Scientist: A tryptophan, with its broad indole ring, stands out on a helix of our target, a type I restriction enzyme R protein N-terminal domain-containing protein from Bacteroidota.

The target sequence is: MIKIDYPLQKPAIKNEDGKDSILCIVRKRWVLLTPEEWVRQNFILYLTETLHYPLSLIAVEKKISIGQMTKRFDIVLYATAAMPFMLVECKEMNVALSNRVLEQAMRYNIGIQAPLLVICNGLYMAAFKNEGGRFTELKSLPVFNG

The starting minibinder, 89 residues long, is: VNLLANLSPDQLQNMTNYLKQFPPSLAVMQLLFALKKLVGEEEESEDDSEDVKEIKKAVRKVKKAGLSSEAMFEALLALFKKAVKKMQQ

Predicted structure:
Amino acid sequence: MIKIDYPLQKPAIKNEDGKDSILCIVRKRWVLLTPEEWVRQNFILYLTETLHYPLSLIAVEKKISIGQMTKRFDIVLYATAAMPFMLVECKEMNVALSNRVLEQAMRYNIGIQAPLLVICNGLYMAAFKNEGGRFTELKSLPVFNG
Amino acid sequence: VNLLANLSPDQLQNMTNYLKQFPPSLAVMQLLFALKKLVGEEEESEDDSEDVKEIKKAVRKVKKAGLSSEAMFEALLALFKKAVKKMQQ
């Protein structure tokens, strides 16, 4: 597993009438602040500020077609206009990234066309290279080469 | 396996640093969930050790004290660190 070294920049938060909202910089709107949403928005900043991926290549809560089925991912990072590069599932920090959790995540994602699968809980992430349905664990995520 | 009971000092520091980035109200909610996973539901059980009973009493006291979210976070963080240390003995 990989420790996530977040940038100094933090997601924007506001409180209105006792409700906390967090700005989704991808969707350009305020959404309800939850532990999972905090993980999602911080991971987006990790991708843009630490790994230097353009924000324009990132989608959230995106359905990806896999044969006759679709699956929704918390974050999708594209390599080119319509080619997914990295698919991310976000969990809140109290969800351990155990071997059981990671094996289940890999089984649920058999048949994805993207080369990278990431499961993160805010503290750590597990990253996998996908080669024709064979997942191998990575020691780090690639930096943007654009 | 309760991964929270086996946190290394580095893992506990990493968790602490992550929680300090949260808005205080969200950090309080996350710590309460973590304490629940570590020592169980807030209500005392006959099977609870004296250390667990003491921690549960302290959590209830913090929740009833009318503290700001910032003050509650610091109090619960101290209790969580104490609980992790006691669970490792």

What are the comparisons between its mutants based on?

Colleague: Every verdict on binding, like every structure, comes from a prediction and not a measurement. Each mutant is compared with the parent, meaning the best design so far.

Scientist: What does N14H do, in the binder's first helix?

Colleague: It ranks far higher and becomes the parent. The model cannot place the starting design with confidence, but now His14 lies against the target's Lys3, Leu123 and Tyr124 and hydrogen-bonds to the Leu123 backbone. Histidine offers a flat ring as well as polar atoms, which may suit this patch better than asparagine's small amide.

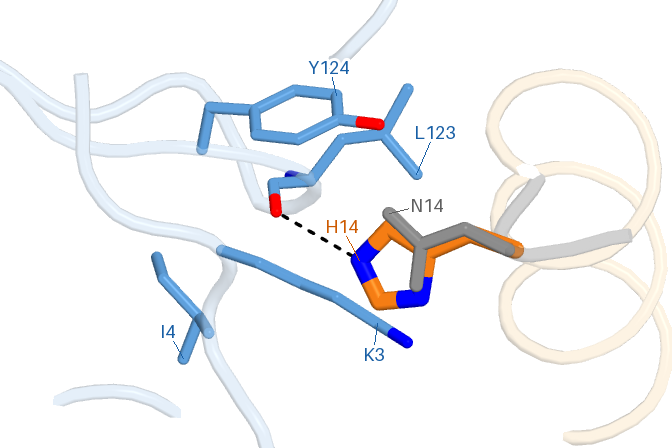
N14H is shown with the old side chain gray, the new one orange, and target residues Lys3, Ile4, Leu123 and Tyr124 blue. Here and below, any dashes link polar atoms that lie close in one sampled model; some don't hold up in repeat predictions, and the text doesn't count them.

Scientist: And F33K, in the second helix?

Colleague: The modelled interface improves, so the edit is kept. Phe33 rests on the target's Asn94, whereas Lys33 only grazes Glu92 and Asn94. Such light contact hardly explains the gain, though a polar side chain may suit these polar neighbours better than an aromatic ring.

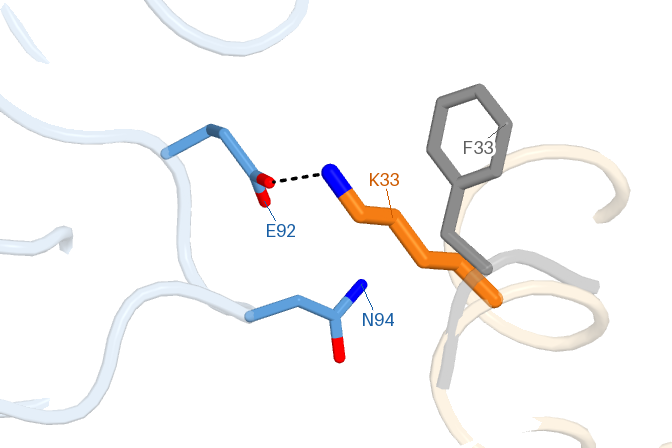
F33K is shown beside the target's Glu92 and Asn94.

Scientist: What if that lysine becomes glutamine, K33Q?

Colleague: The rank is about the same, and lysine stays. Gln33 brushes the target's Asn94 but no longer Glu92, and the binder's Lys37 loses its hydrogen bond to the Asn94 backbone. A positive charge at position 33 seems dispensable.

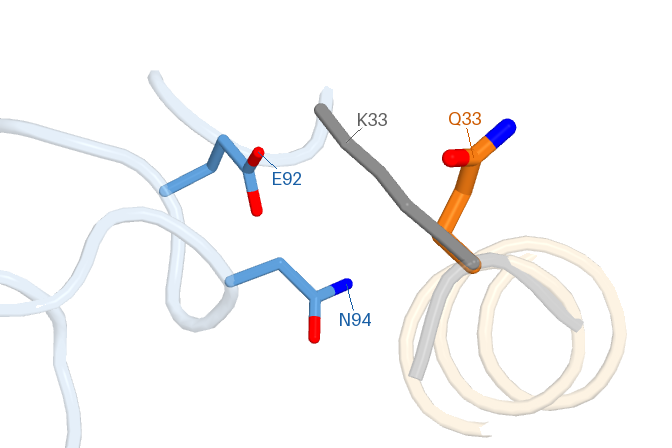
K33Q appears with target residues Glu92 and Asn94.

Scientist: How about K37N, one helical turn along?

Colleague: Predicted binding hardly changes, and the parent stands. Lys37 leans on the target's Asn94 and bonds to its backbone, while the shorter Asn37 scarcely reaches it. The binder's Met29 also loses contact with the target's Pro35. Neither contact appears essential.

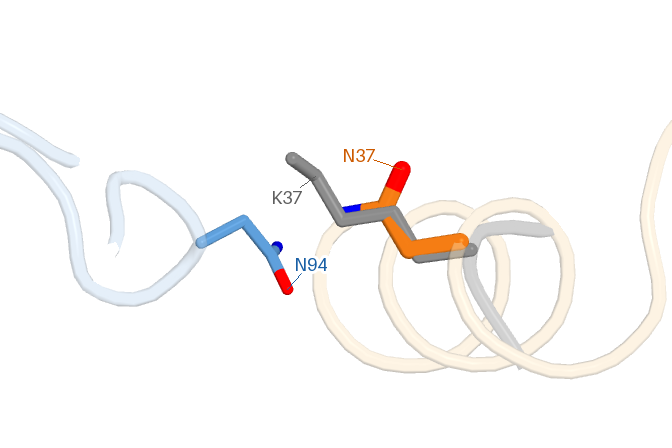
K37N is drawn next to the target's Asn94.

Scientist: What does reversing a charge with K33E do?

Colleague: It ranks level with the parent and is not kept. Glu33 settles against the target's Asn94, which lysine only grazes. The binder's Leu3 meets the target's Ala96, and the bond from Lys37 to the target backbone disappears. With lysine, glutamine and glutamate faring alike, the earlier gain probably reflects replacing phenylalanine with something polar, whatever its charge.

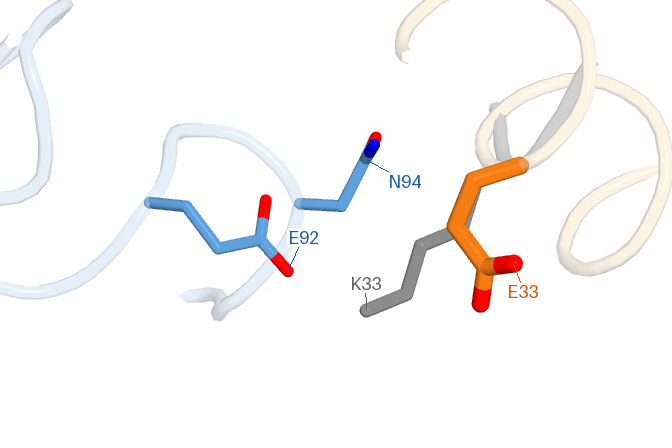
K33E is shown with Glu92 and Asn94 of the target.

Scientist: How does Q30R fare, also in the second helix?

Colleague: That mutant is far less likely to bind, by the model, and is dropped. Gln30 fits against the target's Pro35 and Met93, hydrogen-bonds to Glu92, and makes a backbone hydrogen bond to Asn94. With arginine, no reliable placement emerges. Its long, charged side chain may simply not fit there.

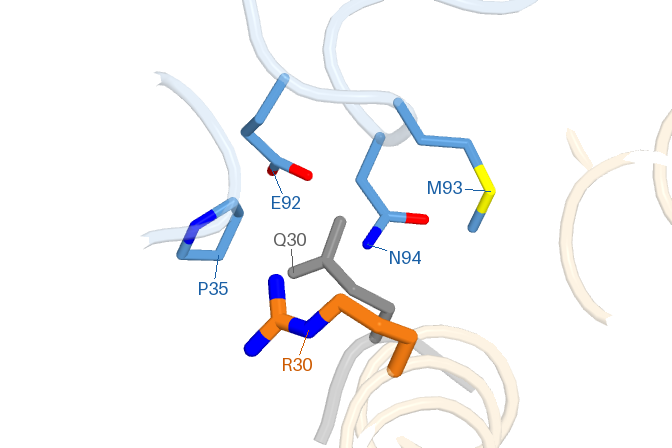
Q30R is shown among the target's Pro35, Glu92, Met93 and Asn94.

Scientist: Back in the first helix, what about L19F?

Colleague: The modelled interface deteriorates sharply, so leucine stays. Both side chains contact the target's Met93. The binder even gains contacts, with Phe22 reaching Met93 and Ser25 hydrogen-bonding to the target's Asp20. These changes don't explain the fall, though a rigid ring may fit less comfortably than leucine.

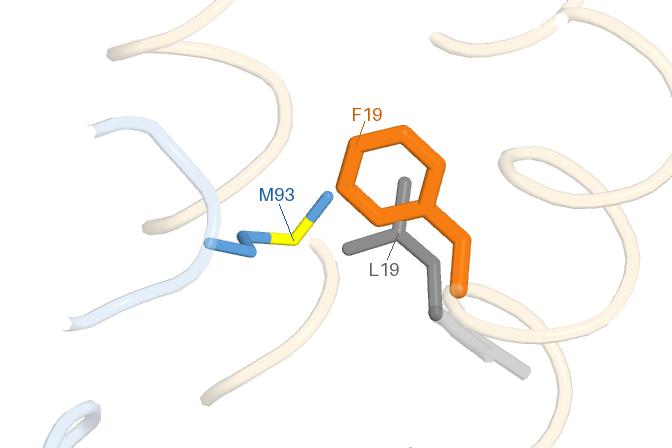
L19F appears beside the target's Met93.

Scientist: And F22M, in the loop between those helices?

Colleague: It is predicted to improve binding, and joins N14H and F33K in the parent. Met22 lies against the target's tryptophan, Trp38, as Phe22 does. Elsewhere, the binder's Ser25 gains a hydrogen bond to the target's Asp20, and Lys33 closes up to the target's Glu92. Flexible methionine may let the loop and the adjoining helix settle better.

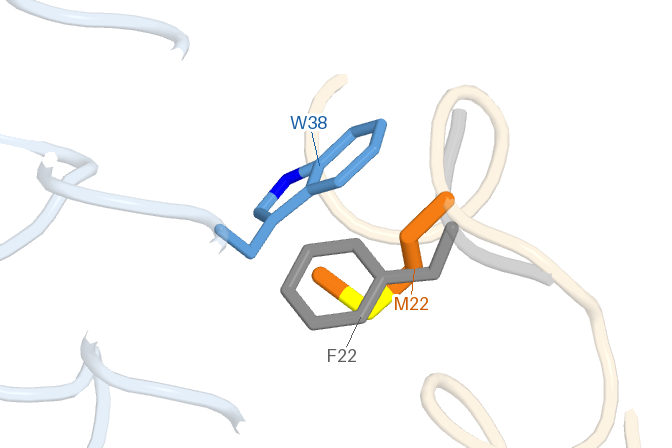
F22M is drawn with the target's Trp38.

Scientist: What happens with Q30V?

Colleague: There is little change in rank, and glutamine is retained. Val30 keeps the contacts with the target's Pro35 and Met93 and the backbone bond to Asn94, but cannot hydrogen-bond to Glu92. The binder's Lys33 also slips off Glu92, while its Leu26 gains the target's Thr34. Set beside arginine, this suggests that fit matters more here than the side-chain hydrogen bond.

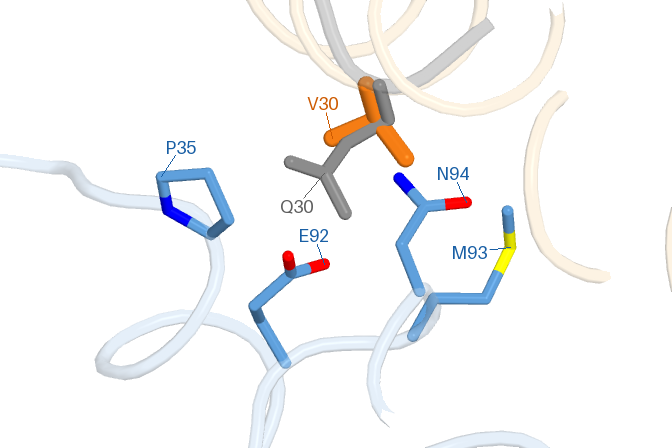
Q30V appears among target residues Pro35, Glu92, Met93 and Asn94.

Scientist: What about L26M, early in the second helix?

Colleague: The modelled interface holds steady, leaving the parent unchanged. Leu26 nestles among the target's Leu33, Pro35 and Trp38, and methionine covers the same patch plus Thr34. However, the binder's Ser25 loses its bond to Asp20, and its Lys33 loses contact with Glu92. This largely nonpolar patch seems to accept either hydrophobic side chain.

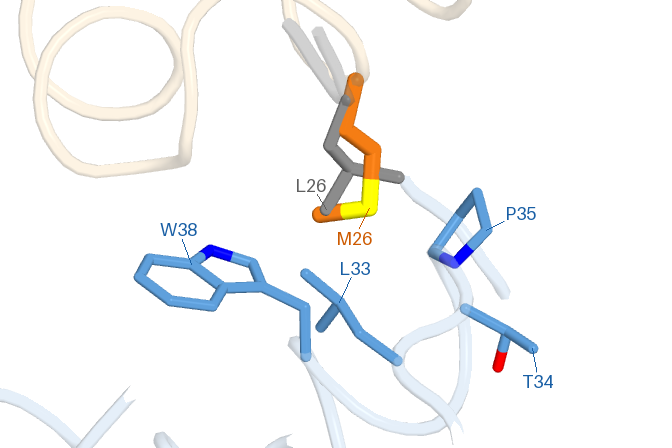
L26M is shown with the target's Leu33, Thr34, Pro35 and Trp38.

Scientist: Q21G removes a side chain from the end of the first helix. What follows?

Colleague: The mutant is about as likely to bind, by the model, and isn't carried forward. Gln21 lies along the target's Lys10, whereas glycine only skims Lys10 and Trp38. The glutamine's contact apparently contributes little.

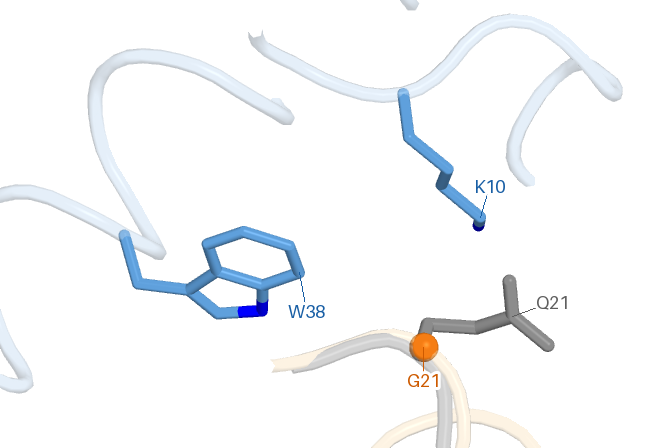
Q21G is drawn near Lys10 and Trp38 of the target.

Scientist: And M29V, in the second helix?

Colleague: It ranks much the same, so methionine remains. Neither Met29 in the current parent nor its replacement touches the target consistently, which may explain the tolerance. Elsewhere, the binder's Leu3 picks up the target's Ala96, and Lys33 lets go of the target's Glu92.

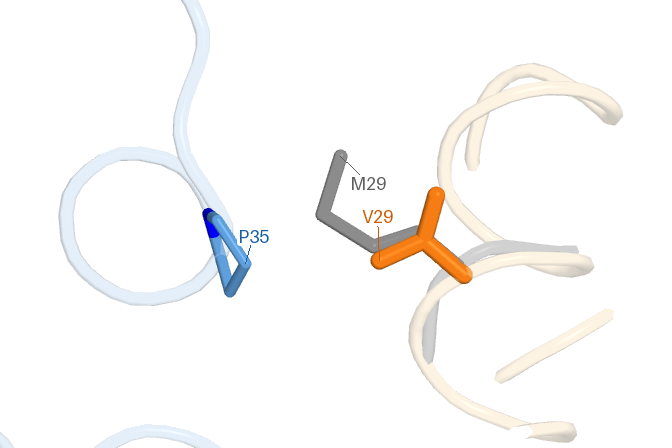
M29V is shown with the target's Pro35.

Scientist: How does L19K compare?

Colleague: It is predicted to impair binding severely and is discarded. Lys19 still touches the target's Met93, but the binder's Met15 loses that contact. The binder's Met22 now reaches Met93 and its Tyr18 hydrogen-bonds to the target's Trp38, without rescuing the mutant. A charge beside nonpolar Met93 is plausibly costly, and since phenylalanine also fares badly, the position seems to need leucine's shape as well as its hydrophobicity.

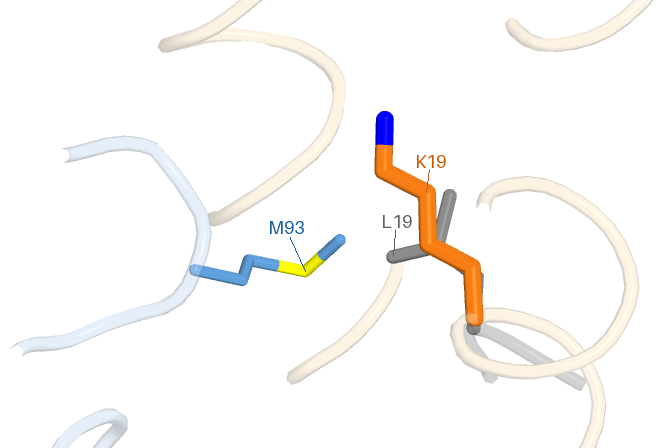
L19K appears next to target residue Met93.

Scientist: What does A34H do in the second helix?

Colleague: It ranks lower, and alanine stays. Ala34 only just reaches the target's Asn94, while histidine presses on both Met93 and Asn94. Meanwhile the binder's Gln30 loses its hydrogen bonds to Glu92 and Asn94, and its Lys33 comes off Glu92. The larger side chain probably keeps this target loop from seating against the helix.

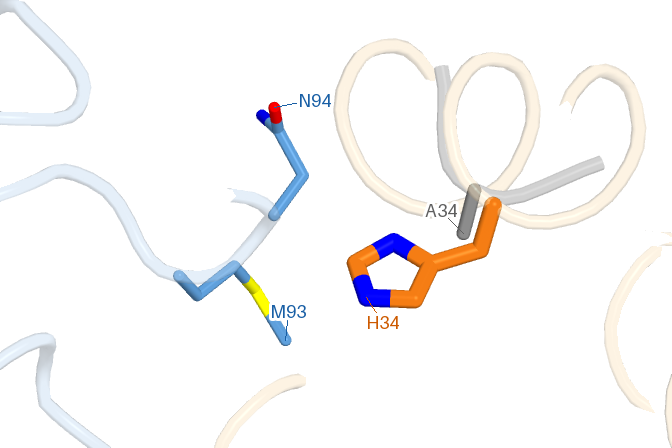
A34H is drawn beside the target's Met93 and Asn94.

Scientist: And L26P?

Colleague: By the model, binding becomes far less likely, so the edit is rejected. Where leucine sits against the target's Leu33, Pro35 and Trp38, the proline mutant has no dependable docked arrangement. Proline lacks leucine's reach and a backbone amide hydrogen, so it may both uncover that patch and distort the helix.

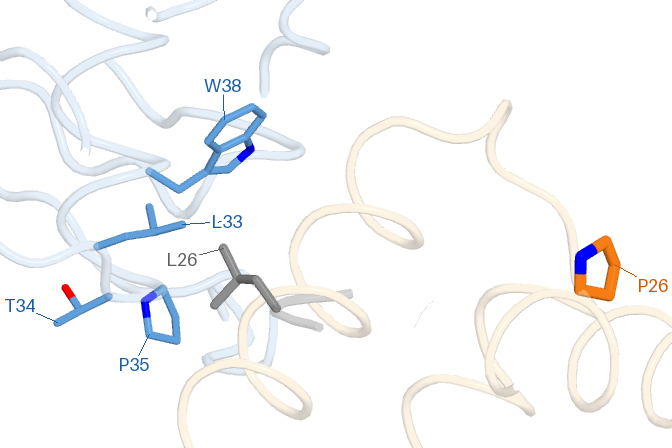
L26P is laid onto the earlier design's pose, with the target's Leu33, Thr34, Pro35 and Trp38.

Scientist: What about L26I at the same position?

Colleague: Its rank is essentially unchanged, and the parent keeps leucine. Ile26 holds on to the target's Leu33 and Trp38 but not Pro35. Together with methionine, this suggests that the position needs a sizeable hydrophobic side chain but allows some freedom of shape.

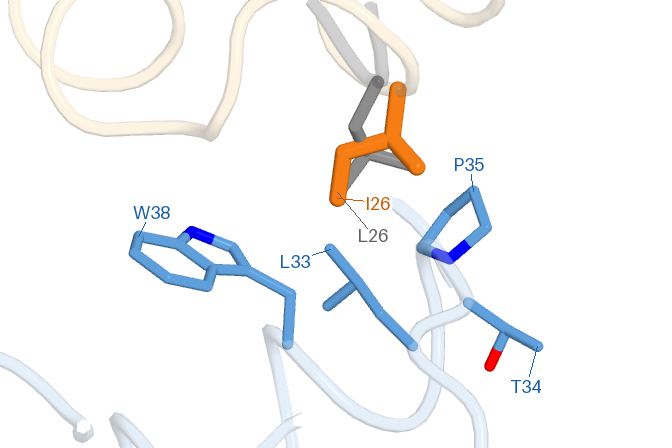
L26I appears with target residues Leu33, Thr34, Pro35 and Trp38.

Scientist: How does Q21S fare?

Colleague: The modelled interface neither improves nor deteriorates appreciably, so glutamine stays. Like glycine, serine trades the contact with the target's Lys10 for a faint touch on Lys10 and Trp38. Again, a long side chain seems unnecessary here.

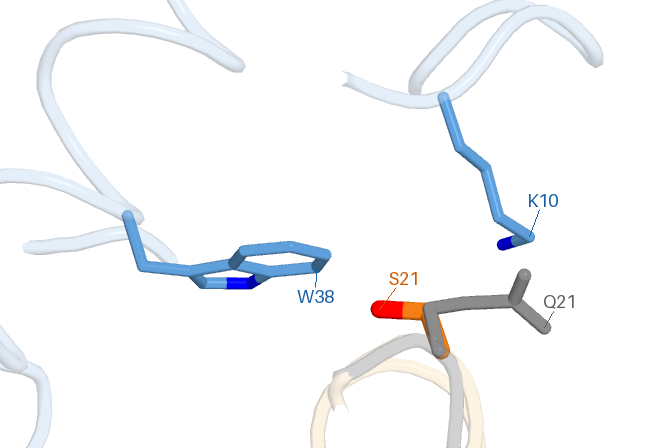
Q21S is shown near the target's Lys10 and Trp38.

Scientist: And D10E, early in the first helix?

Colleague: It ranks alongside the parent and is not adopted. Neither aspartate nor glutamate makes lasting contact with the target, so lengthening the side chain while keeping its charge presumably changes little at the interface.

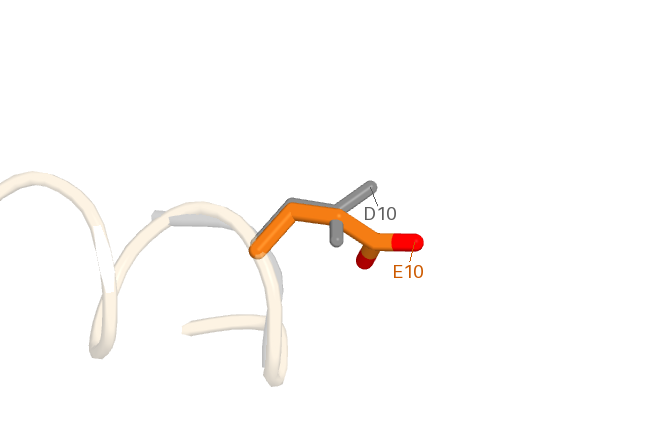
D10E is shown with no target residue close enough to be drawn.

Scientist: Which design is best overall?

Colleague: The one carrying N14H, F22M and F33K, which ranks far higher than the start and has a confidently predicted interface.

Its sequence is: VNLLANLSPDQLQHMTNYLKQMPPSLAVMQLLKALKKLVGEEEESEDDSEDVKEIKKAVRKVKKAGLSSEAMFEALLALFKKAVKKMQQ

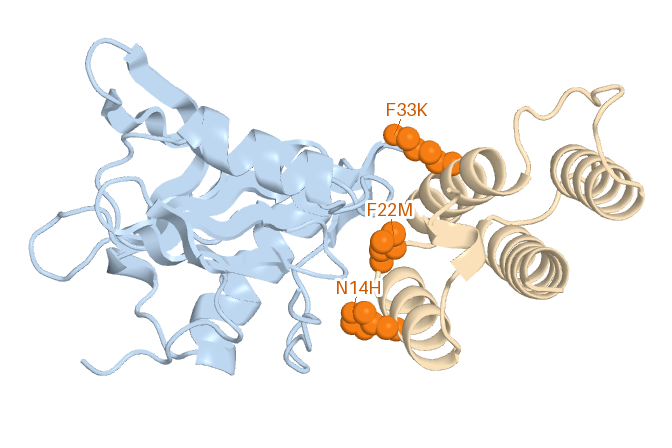
The whole final complex is shown with the target pale blue, the binder pale orange, and side chains that differ from the start as orange spheres.

Scientist: So what does this target want from a binder?

Colleague: The predictions favor a hydrophobic core around the target's Trp38 and Met93, with polar residues at the edges. On the binder's first helix, they favor histidine at 14, against the target's Leu123 and Tyr124, and leucine at 19, against Met93. The binder's Met15, Tyr18 and Pro23 also line this core, and its Ser25 bonds to the target's Asp20, though no edit tests them. Against Trp38, methionine is preferred to phenylalanine at binder position 22, while leucine, methionine or isoleucine serves at 26.

Facing the target loop from Glu92 to Asn94, the model favors glutamine or valine at 30, a polar residue at 33 and small alanine at 34. The binder's Lys33 forms a salt bridge with Glu92 in the final model, although its charge seems unimportant in an earlier parent. Positions 10, 21, 29 and 37 tolerate the edits tried.

The predictions argue against phenylalanine or lysine at 19, proline at 26, arginine at 30, phenylalanine at 33 and histidine at 34. A mutant can gain contacts and still rank lower, so how a side chain fits appears to matter more than how much it touches.